# Swaps in a minibinder against a gamma-butyrobetaine hydroxylase-like domain

The binder covers the target's N-terminal tail, the strand that follows it, and a neighbouring patch with an asparagine-bearing loop and a tryptophan. The target is a gamma-butyrobetaine hydroxylase-like N-terminal domain-containing protein from Hyphomicrobiales.

Target sequence: MTAPKELRVSKDRKLLTVTFPGHQPFELPAELLRVASPSAEVQGHSPEQRVTVPGKRDVAILKIEPVGNYAVRITFDDFHDTGIFTWNYLHTLGHEKDARWNAYLAELDEKGLSRDR

Starting binder, 93 residues: QERLPPDFGLKGTVERKGDGKNAEIIFRFEQDVEAKRVQYRAAVAQYRAAKARKAAGDDPDAAREEYYAKESVRDTERYLRKHDPDFKFEPLQ

The two are predicted to dock like this:
Amino acid sequence: MTAPKELRVSKDRKLLTVTFPGHQPFELPAELLRVASPSAEVQGHSPEQRVTVPGKRDVAILKIEPVGNYAVRITFDDFHDTGIFTWNYLHTLGHEKDARWNAYLAELDEKGLSRDR
Amino acid sequence: QERLPPDFGLKGTVERKGDGKNAEIIFRFEQDVEAKRVQYRAAVAQYRAAKARKAAGDDPDAAREEYYAKESVRDTERYLRKHDPDFKFEPLQ
């Protein structure tokens, strides 16, 4: 994916809207971005090492910084700053948003974890 | 409204829209053919630099940066082949 036309962070810092050329905007909640962060802290080295991150219902975006010409680093207000979100990954999250969110909720339930701190 | 720093390899602006400290923050990236040419040239440079650092063996991030820069080259090439057919591409190696 080349760069989007626009990245928009809402006033309350809980929504990132990503608009690619010729596409409707993707609305990505900060909580989704945080729990699906591409950081090794979350994804591990293999799918079975992936971490189900609880307690992020109220997380907000603190900072967005372009990285090269292919990504942004997103710093969250829990100080997680190791996720490099490529344009391709943001596009994938946009298309798979509902499926990924529902899988995350099911994982929390299965593990007896909660979105709440 | 401010220009993005020139060393990002992306042309665009960042704007705070609204009053007070909780304004929306809006990044806009330029999308015209010239912006894609700039992105392509930056991606090629980033690819070559990361490849050289990977070969030197002293930068643990070099392989990941090489991979993403190469994907950016390919994505911008796809765009430019369609929208700027006389553009001269550089060989990657």
């Amino acid at each position: 994916m080349t760069a989007p036309k626009e990245l928009r962070v809402s006033k309350d810092r809980k929504l990132l809207t990503v608009t690619f050329p010729g596409h409707q905007p993707f609305e990505l909640p900060a909580e989704l971005l945080r729990v699906a962060s591409p950081s090794a802290e979350v994804q591990g080295h293999s799918p079975e090492q992936r971490v189900t991150v609880p307690g992020k219902r109220d997380v907000a975006i603190l900072k967005i910084e372009p990285v090269g010409n292919y990504a942004v680093r997103i710093t969250f207000d829990d100080f997680h700053d190791t996720g490099i979100f490529t344009w391709n990954y943001l596009h994938t999250l946009g298309h798979e948003k509902d499926a990924r969110w529902n899988a995350y909720l099911a994982e929390l339930d299965e593990k007896g974890l909660s979105r709440d701190r | 409204q401010e220009r993005l720093p020139p060393d990002f390899g992306l042309k665009g602006t960042v704007e705070r829209k609204g009053d007070g400290k909780n304004a929306e923050i809006i990044f806009r990236f330029e999308q015209d053919v010239e912006a894609k040419r700039v992105q392509y040239r930056a991606a090629v440079a980033q690819y070559r630099a990361a490849k050289a650092r990977k070969a030197a063996g002293d930068d643990p991030d070099a392989a990941r940066e090489e991979y993403y820069a190469k994907e950016s080259v390919r994505d911008t090439e796809r765009y430019l082949r369609k929208h700027d057919p006389d553009f001269k591409f550089e060989p990657l190696q």

All structures are computed, and each outcome comes from comparing predicted interfaces rather than from measurement. Each mutant is built on the baseline, the best design so far, and judged against it. Residues belong to the binder unless marked as the target's.

## L10→A/Q31→K

In silico, L10→A/Q31→K should lower affinity sharply. In the baseline, loop residue L10 rests against target N69, while Q31 hydrogen-bonds to the backbone of target A3 and P4. The mutant cannot be placed reliably, so neither swap can be singled out.

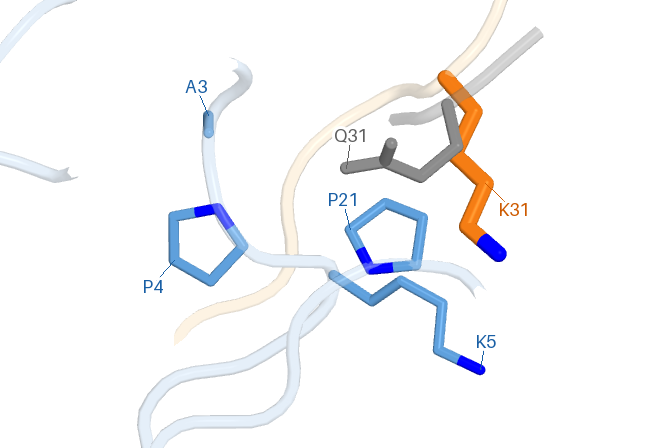
Q31→K near target A3, P4, K5 and P21, with the old side chain gray, the new one orange and target residues blue. In every panel, a dashed line is a polar contact in that particular model; the text goes by what most predictions agree on, which may be fewer bonds.

## I25→V/F27→Y

Bottom line on I25→V/F27→Y: improved predicted binding. Both second-strand positions keep their backbone pairing with the target. V25 gives up packing against target V9 and R13, while Y27 keeps the ring's contacts with target L7 and I64 and adds a hydrogen bond to the latter's backbone. The hydroxyl plausibly helps, though it is not tested alone. Both swaps enter the baseline.

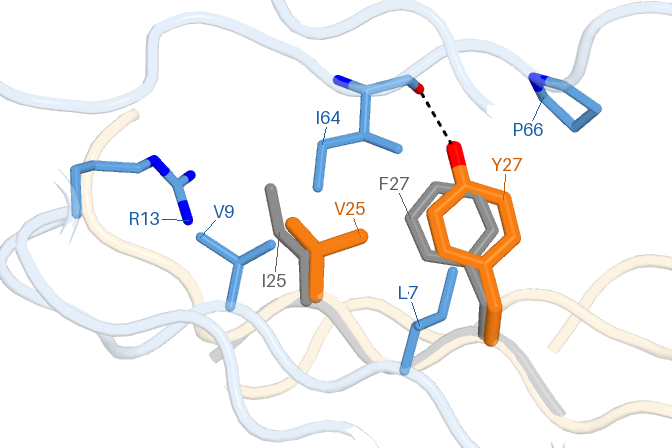
F27→Y and I25→V with target L7, V9, R13, I64 and P66.

## L10→R/R28→L

Within the binder, the L10→R/R28→L change greatly decreases predicted affinity, and no dependable complex emerges. Leucine cannot keep strand residue R28's salt bridge to target E6, and arginine puts a charge where L10 meets target N69. Either could be responsible.

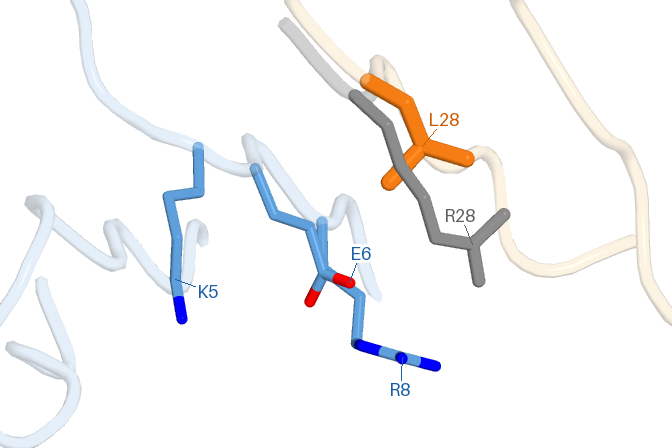
R28→L beside target K5, E6 and R8.

## K70→L/S72→I

In silico, K70→L/S72→I should raise affinity. On the second helix, position 72 trades a hydrogen bond to target N69 for packing against target Y70, and T76 now meets target T2. Position 70 makes no lasting contact either way. Added nonpolar contact may explain the gain, and both swaps are carried forward.

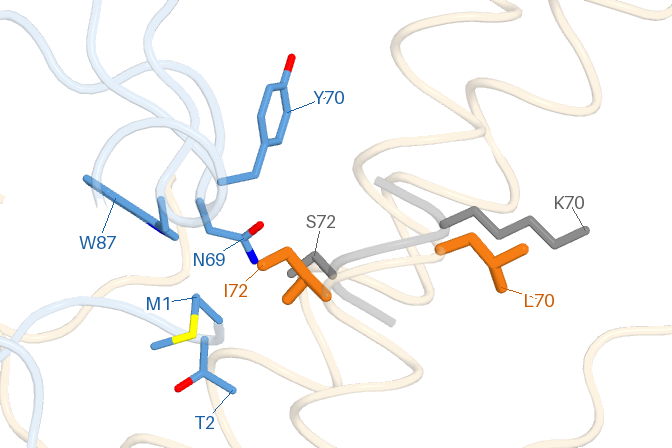
S72→I and K70→L with target T2, N69 and Y70.

## R3→I/K11→L

Bottom line on R3→I/K11→L: much poorer predicted binding. Neither loop position holds a contact with the target before or after. Elsewhere, R16 approaches the like-charged target R13 and K36 stops packing against target T2, but these shifts hardly explain so large a drop.

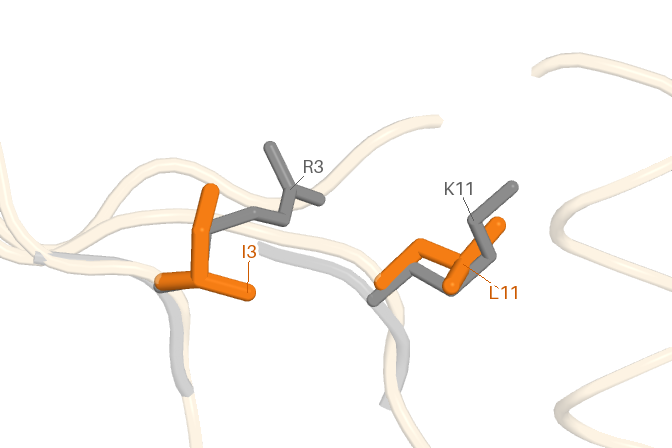
R3→I and K11→L, with no target residue near enough to draw.

## K21→E/Q39→V

The K21→E/Q39→V change greatly decreases modelled affinity. From the first helix, Q39 hydrogen-bonds to and lies against target T2 and N69. Valine, perhaps too short, reaches only the threonine, and Y27 and K36 also lose hydrogen bonds. Loop residue E21 gains a backbone hydrogen bond to target R13, which does not rescue the pair.

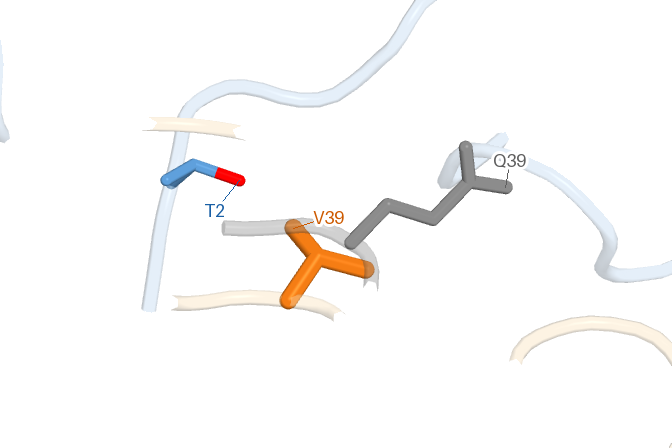
Q39→V near target T2, with the old binder laid onto the new pose.

## A43→G/D75→E

In silico, A43→G/D75→E should leave affinity about the same. Helix position 43 only grazes target N69 either way. On the second helix, E75 keeps the contacts with target M1 and adds a hydrogen bond to the backbone of target T2. With no clear net gain, the baseline stands.

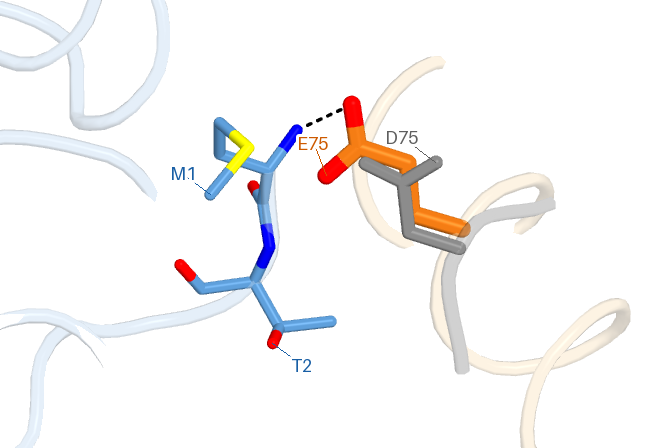
D75→E beside target M1 and T2.

## L10→F/Y27→R

Bottom line on L10→F/Y27→R: far weaker predicted binding, with no trustworthy placement. Y27 lies against target L7, I64 and P66, a nonpolar patch that probably suits arginine poorly. Extra bulk at position 10 may also contribute.

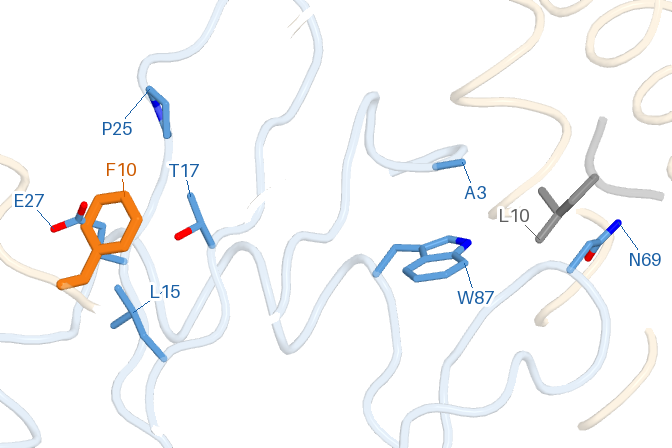
L10→F laid onto the earlier design's pose, near target A3, N69 and W87.

## Q39→W/Y68→I

The Q39→W/Y68→I change is expected to decrease affinity steeply. W39 lies against target T2 and A3 but loses target N69 and the glutamine's hydrogen bonds. On the second helix, position 68 leaves target Y70 and T86 for target H23, suggesting that the binder has shifted.

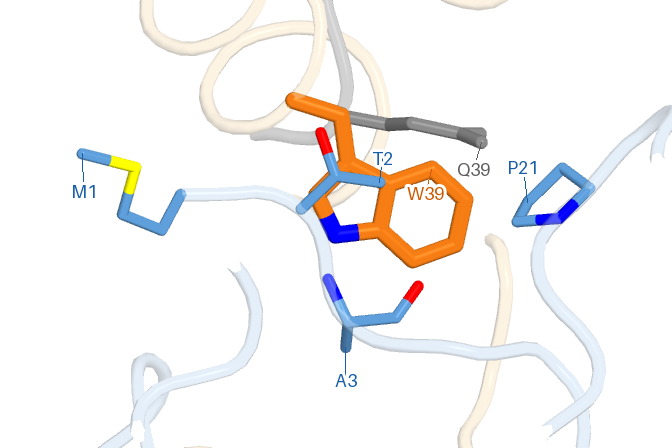
Q39→W near target M1, T2, A3 and P21, with the old binder laid onto the new pose.

## Q39→L/A43→S

In silico, Q39→L/A43→S should raise affinity. Leucine gives up the glutamine's hydrogen bonds but still touches both target T2 and N69. Meanwhile S43, Q46 and the F8 backbone gain hydrogen bonds to target N69. The swaps may divide the work, one packing and the other satisfying the amide. Both join the baseline.

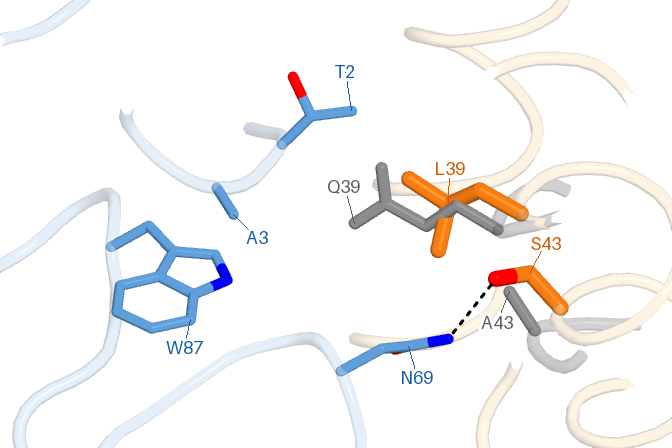
Q39→L and A43→S with target T2, A3, N69 and W87.

## Q31→D/T76→L

Bottom line on Q31→D/T76→L: much poorer computed binding. Aspartate loses the hydrogen bonds to the backbone of target A3 and P4, plausibly because it lacks glutamine's donor group. Helix residue L76 settles against target T2, but F8 moves from target G68 and N69 to target P66.

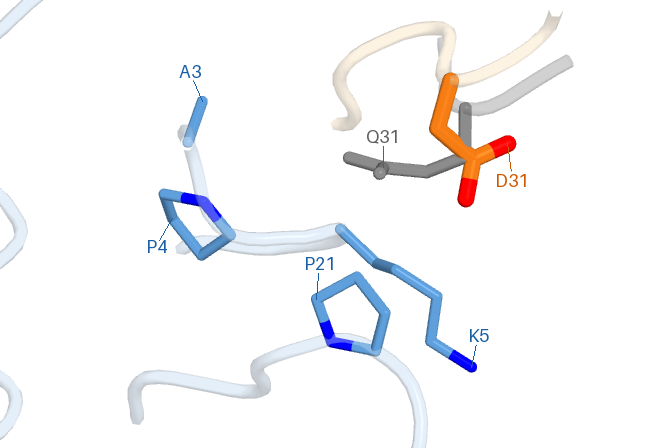
Q31→D beside target A3, P4, K5 and P21.

## F29→K/D75→M

Within the binder, the F29→K/D75→M change sharply decreases predicted affinity and leaves the pose uncertain. Strand residue F29 normally nestles among target A3, P4, L7 and W87, where burying a charge is probably costly. Methionine also cannot reproduce D75's side-chain hydrogen bonds to the target's tail.

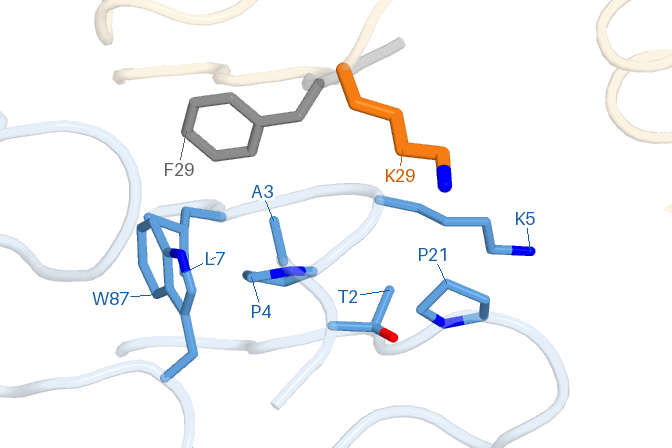
F29→K among target A3, P4, L7 and W87.

## V25→I/E71→K

In silico, V25→I/E71→K should lower affinity severely. I25 regains contact with target R13, Y27 loses target P66, and helix position 71 loses its faint touch on target M1. These small changes do not account for the size of the loss, though the charge reversal may matter.

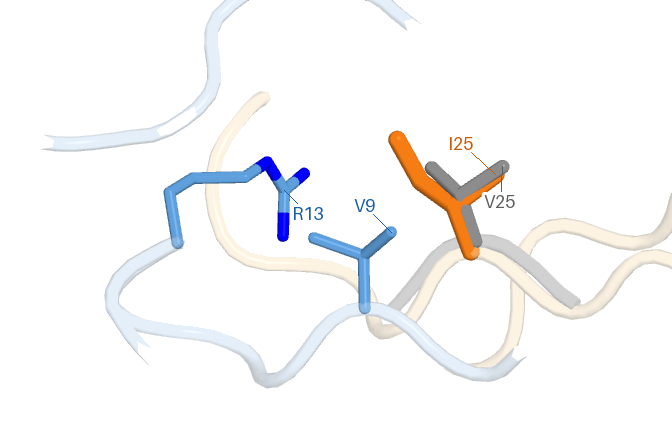
V25→I beside target V9 and R13.

## V25→I/L39→Q

Bottom line on V25→I/L39→Q: poorer predicted binding. I25 again touches target R13 and Q39 recovers its hydrogen bonds, but F8 and Q46 lose theirs to target N69. Glutamine may compete with them for that residue, although a cost from I25 cannot be excluded.

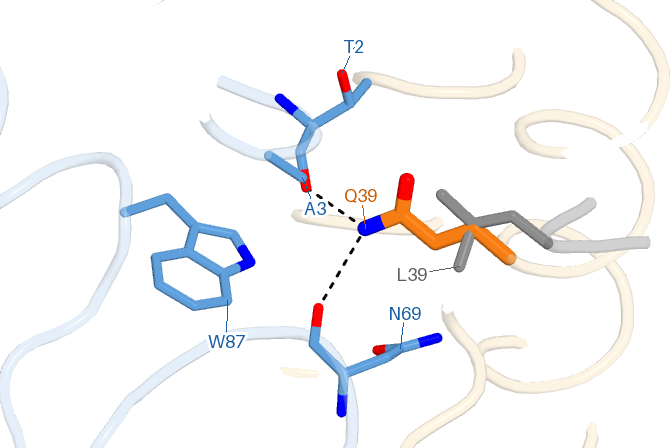
L39→Q with target T2, A3, N69 and W87.

## Y27→W/R28→D

The Y27→W/R28→D change greatly decreases modelled affinity, and the binder finds no reliable position. Tryptophan is bulkier than tyrosine and lacks its hydroxyl, while aspartate would face target E6 with a like charge. Either might upset the strand pairing.

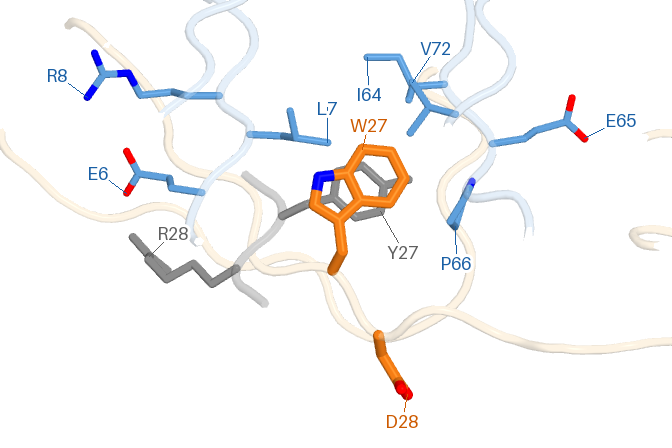
Y27→W and R28→D with target E6, L7, R8, I64 and P66.

## Q31→R/K36→Y

In silico, Q31→R/K36→Y should lower affinity by a wide margin. R31 hydrogen-bonds to target T2 and A3 but misses the backbone of target P4. Helix residue Y36 keeps a hydrogen bond to target T2, while F8 lets go of target G68 and N69. Larger side chains may crowd the tail.

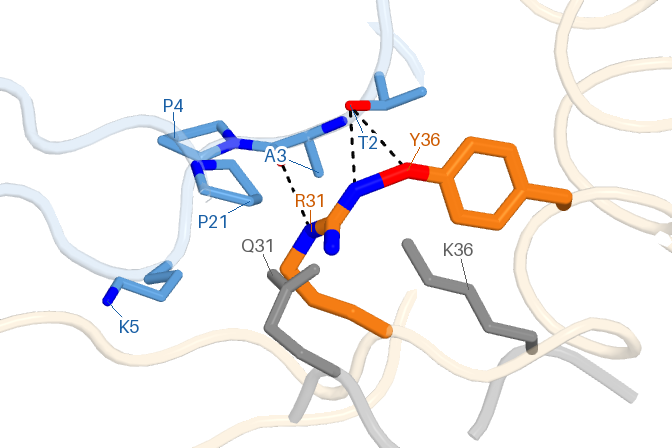
Q31→R and K36→Y with target T2, A3, P4, K5 and P21.

## I26→Y/Q31→E

Bottom line on I26→Y/Q31→E: far poorer predicted binding. On the strand, Y26 lies across target E6 and R8 as isoleucine does. E31 has glutamine's shape yet loses the bonds to the backbone of target A3 and P4. This suggests that the amide matters, though the tyrosine may share the blame.

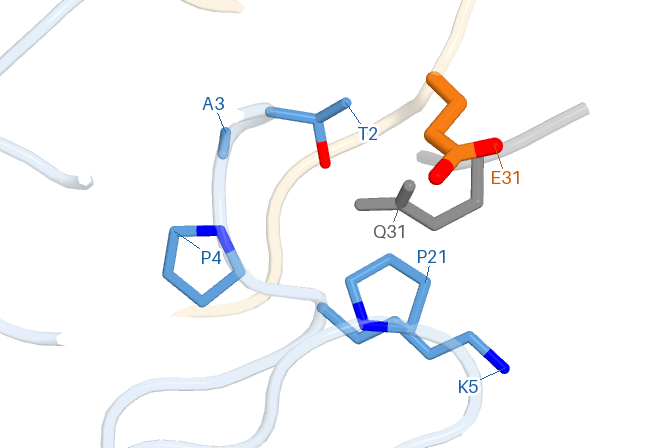
Q31→E beside target T2, A3, P4, K5 and P21.

## E71→M/I72→S

Within the binder, the E71→M/I72→S change decreases predicted affinity. In this baseline I72 rests against target T2, whereas serine only brushes target N69. L39 also loses target T2, and M71 has no stable contact. Thinner packing around the tail is a plausible cause.

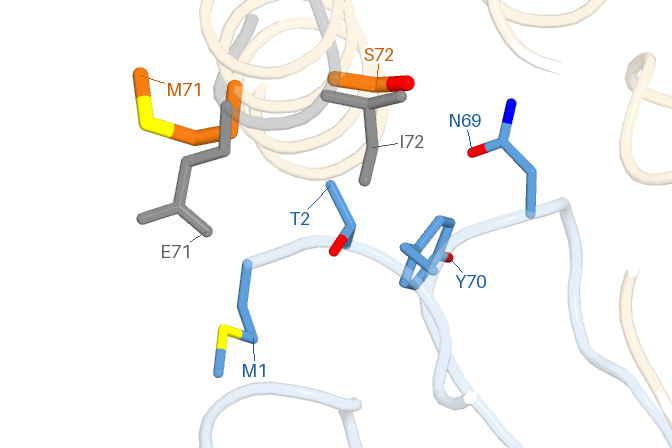
I72→S and E71→M with target M1, T2, N69 and Y70.

## What this target wants

The best design carries I25→V/F27→Y/Q39→L/A43→S/K70→L/S72→I and is predicted to bind far better than the start.

Final sequence: QERLPPDFGLKGTVERKGDGKNAEVIYRFEQDVEAKRVLYRASVAQYRAAKARKAAGDDPDAAREEYYALEIVRDTERYLRKHDPDFKFEPLQ

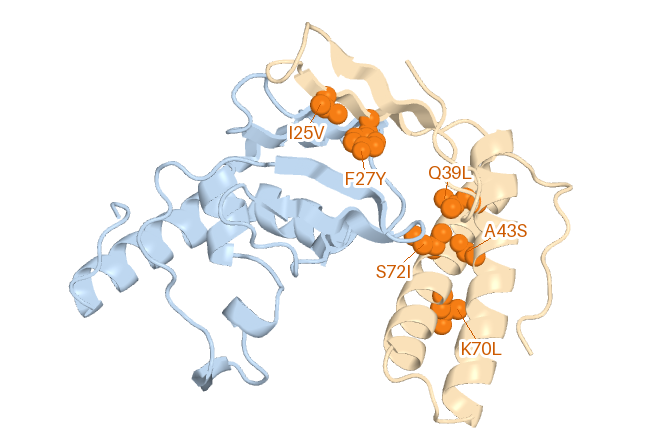
The final complex, with the target pale blue, the binder pale orange and side chains that differ from the start as orange spheres.

The predictions favor a binder strand whose positions 25, 27 and 29 pair with the backbone of target V9, L7 and K5. They prefer valine at 25, tyrosine at 27 against target I64, and phenylalanine at 29 against target W87. Alongside, E24 and R28 form salt bridges with target R8 and E6.

Along the target's tail, they favor a neutral amide at 31, hydrogen-bonding side chains such as K36 and D75, and nonpolar bulk at 72. Around target N69, they favor leucines at 10 and 39, with S43 and Q46 as polar partners.

They disfavor charge at 10, 27, 29 or 31, removal of R28, alanine or phenylalanine at 10, tryptophan at 27, and side chains at 39 that lose target N69. Even positions with little or no contact, such as 3, 11 and 71, are not safely changed. Because all swaps come in pairs, each single-position preference remains an inference.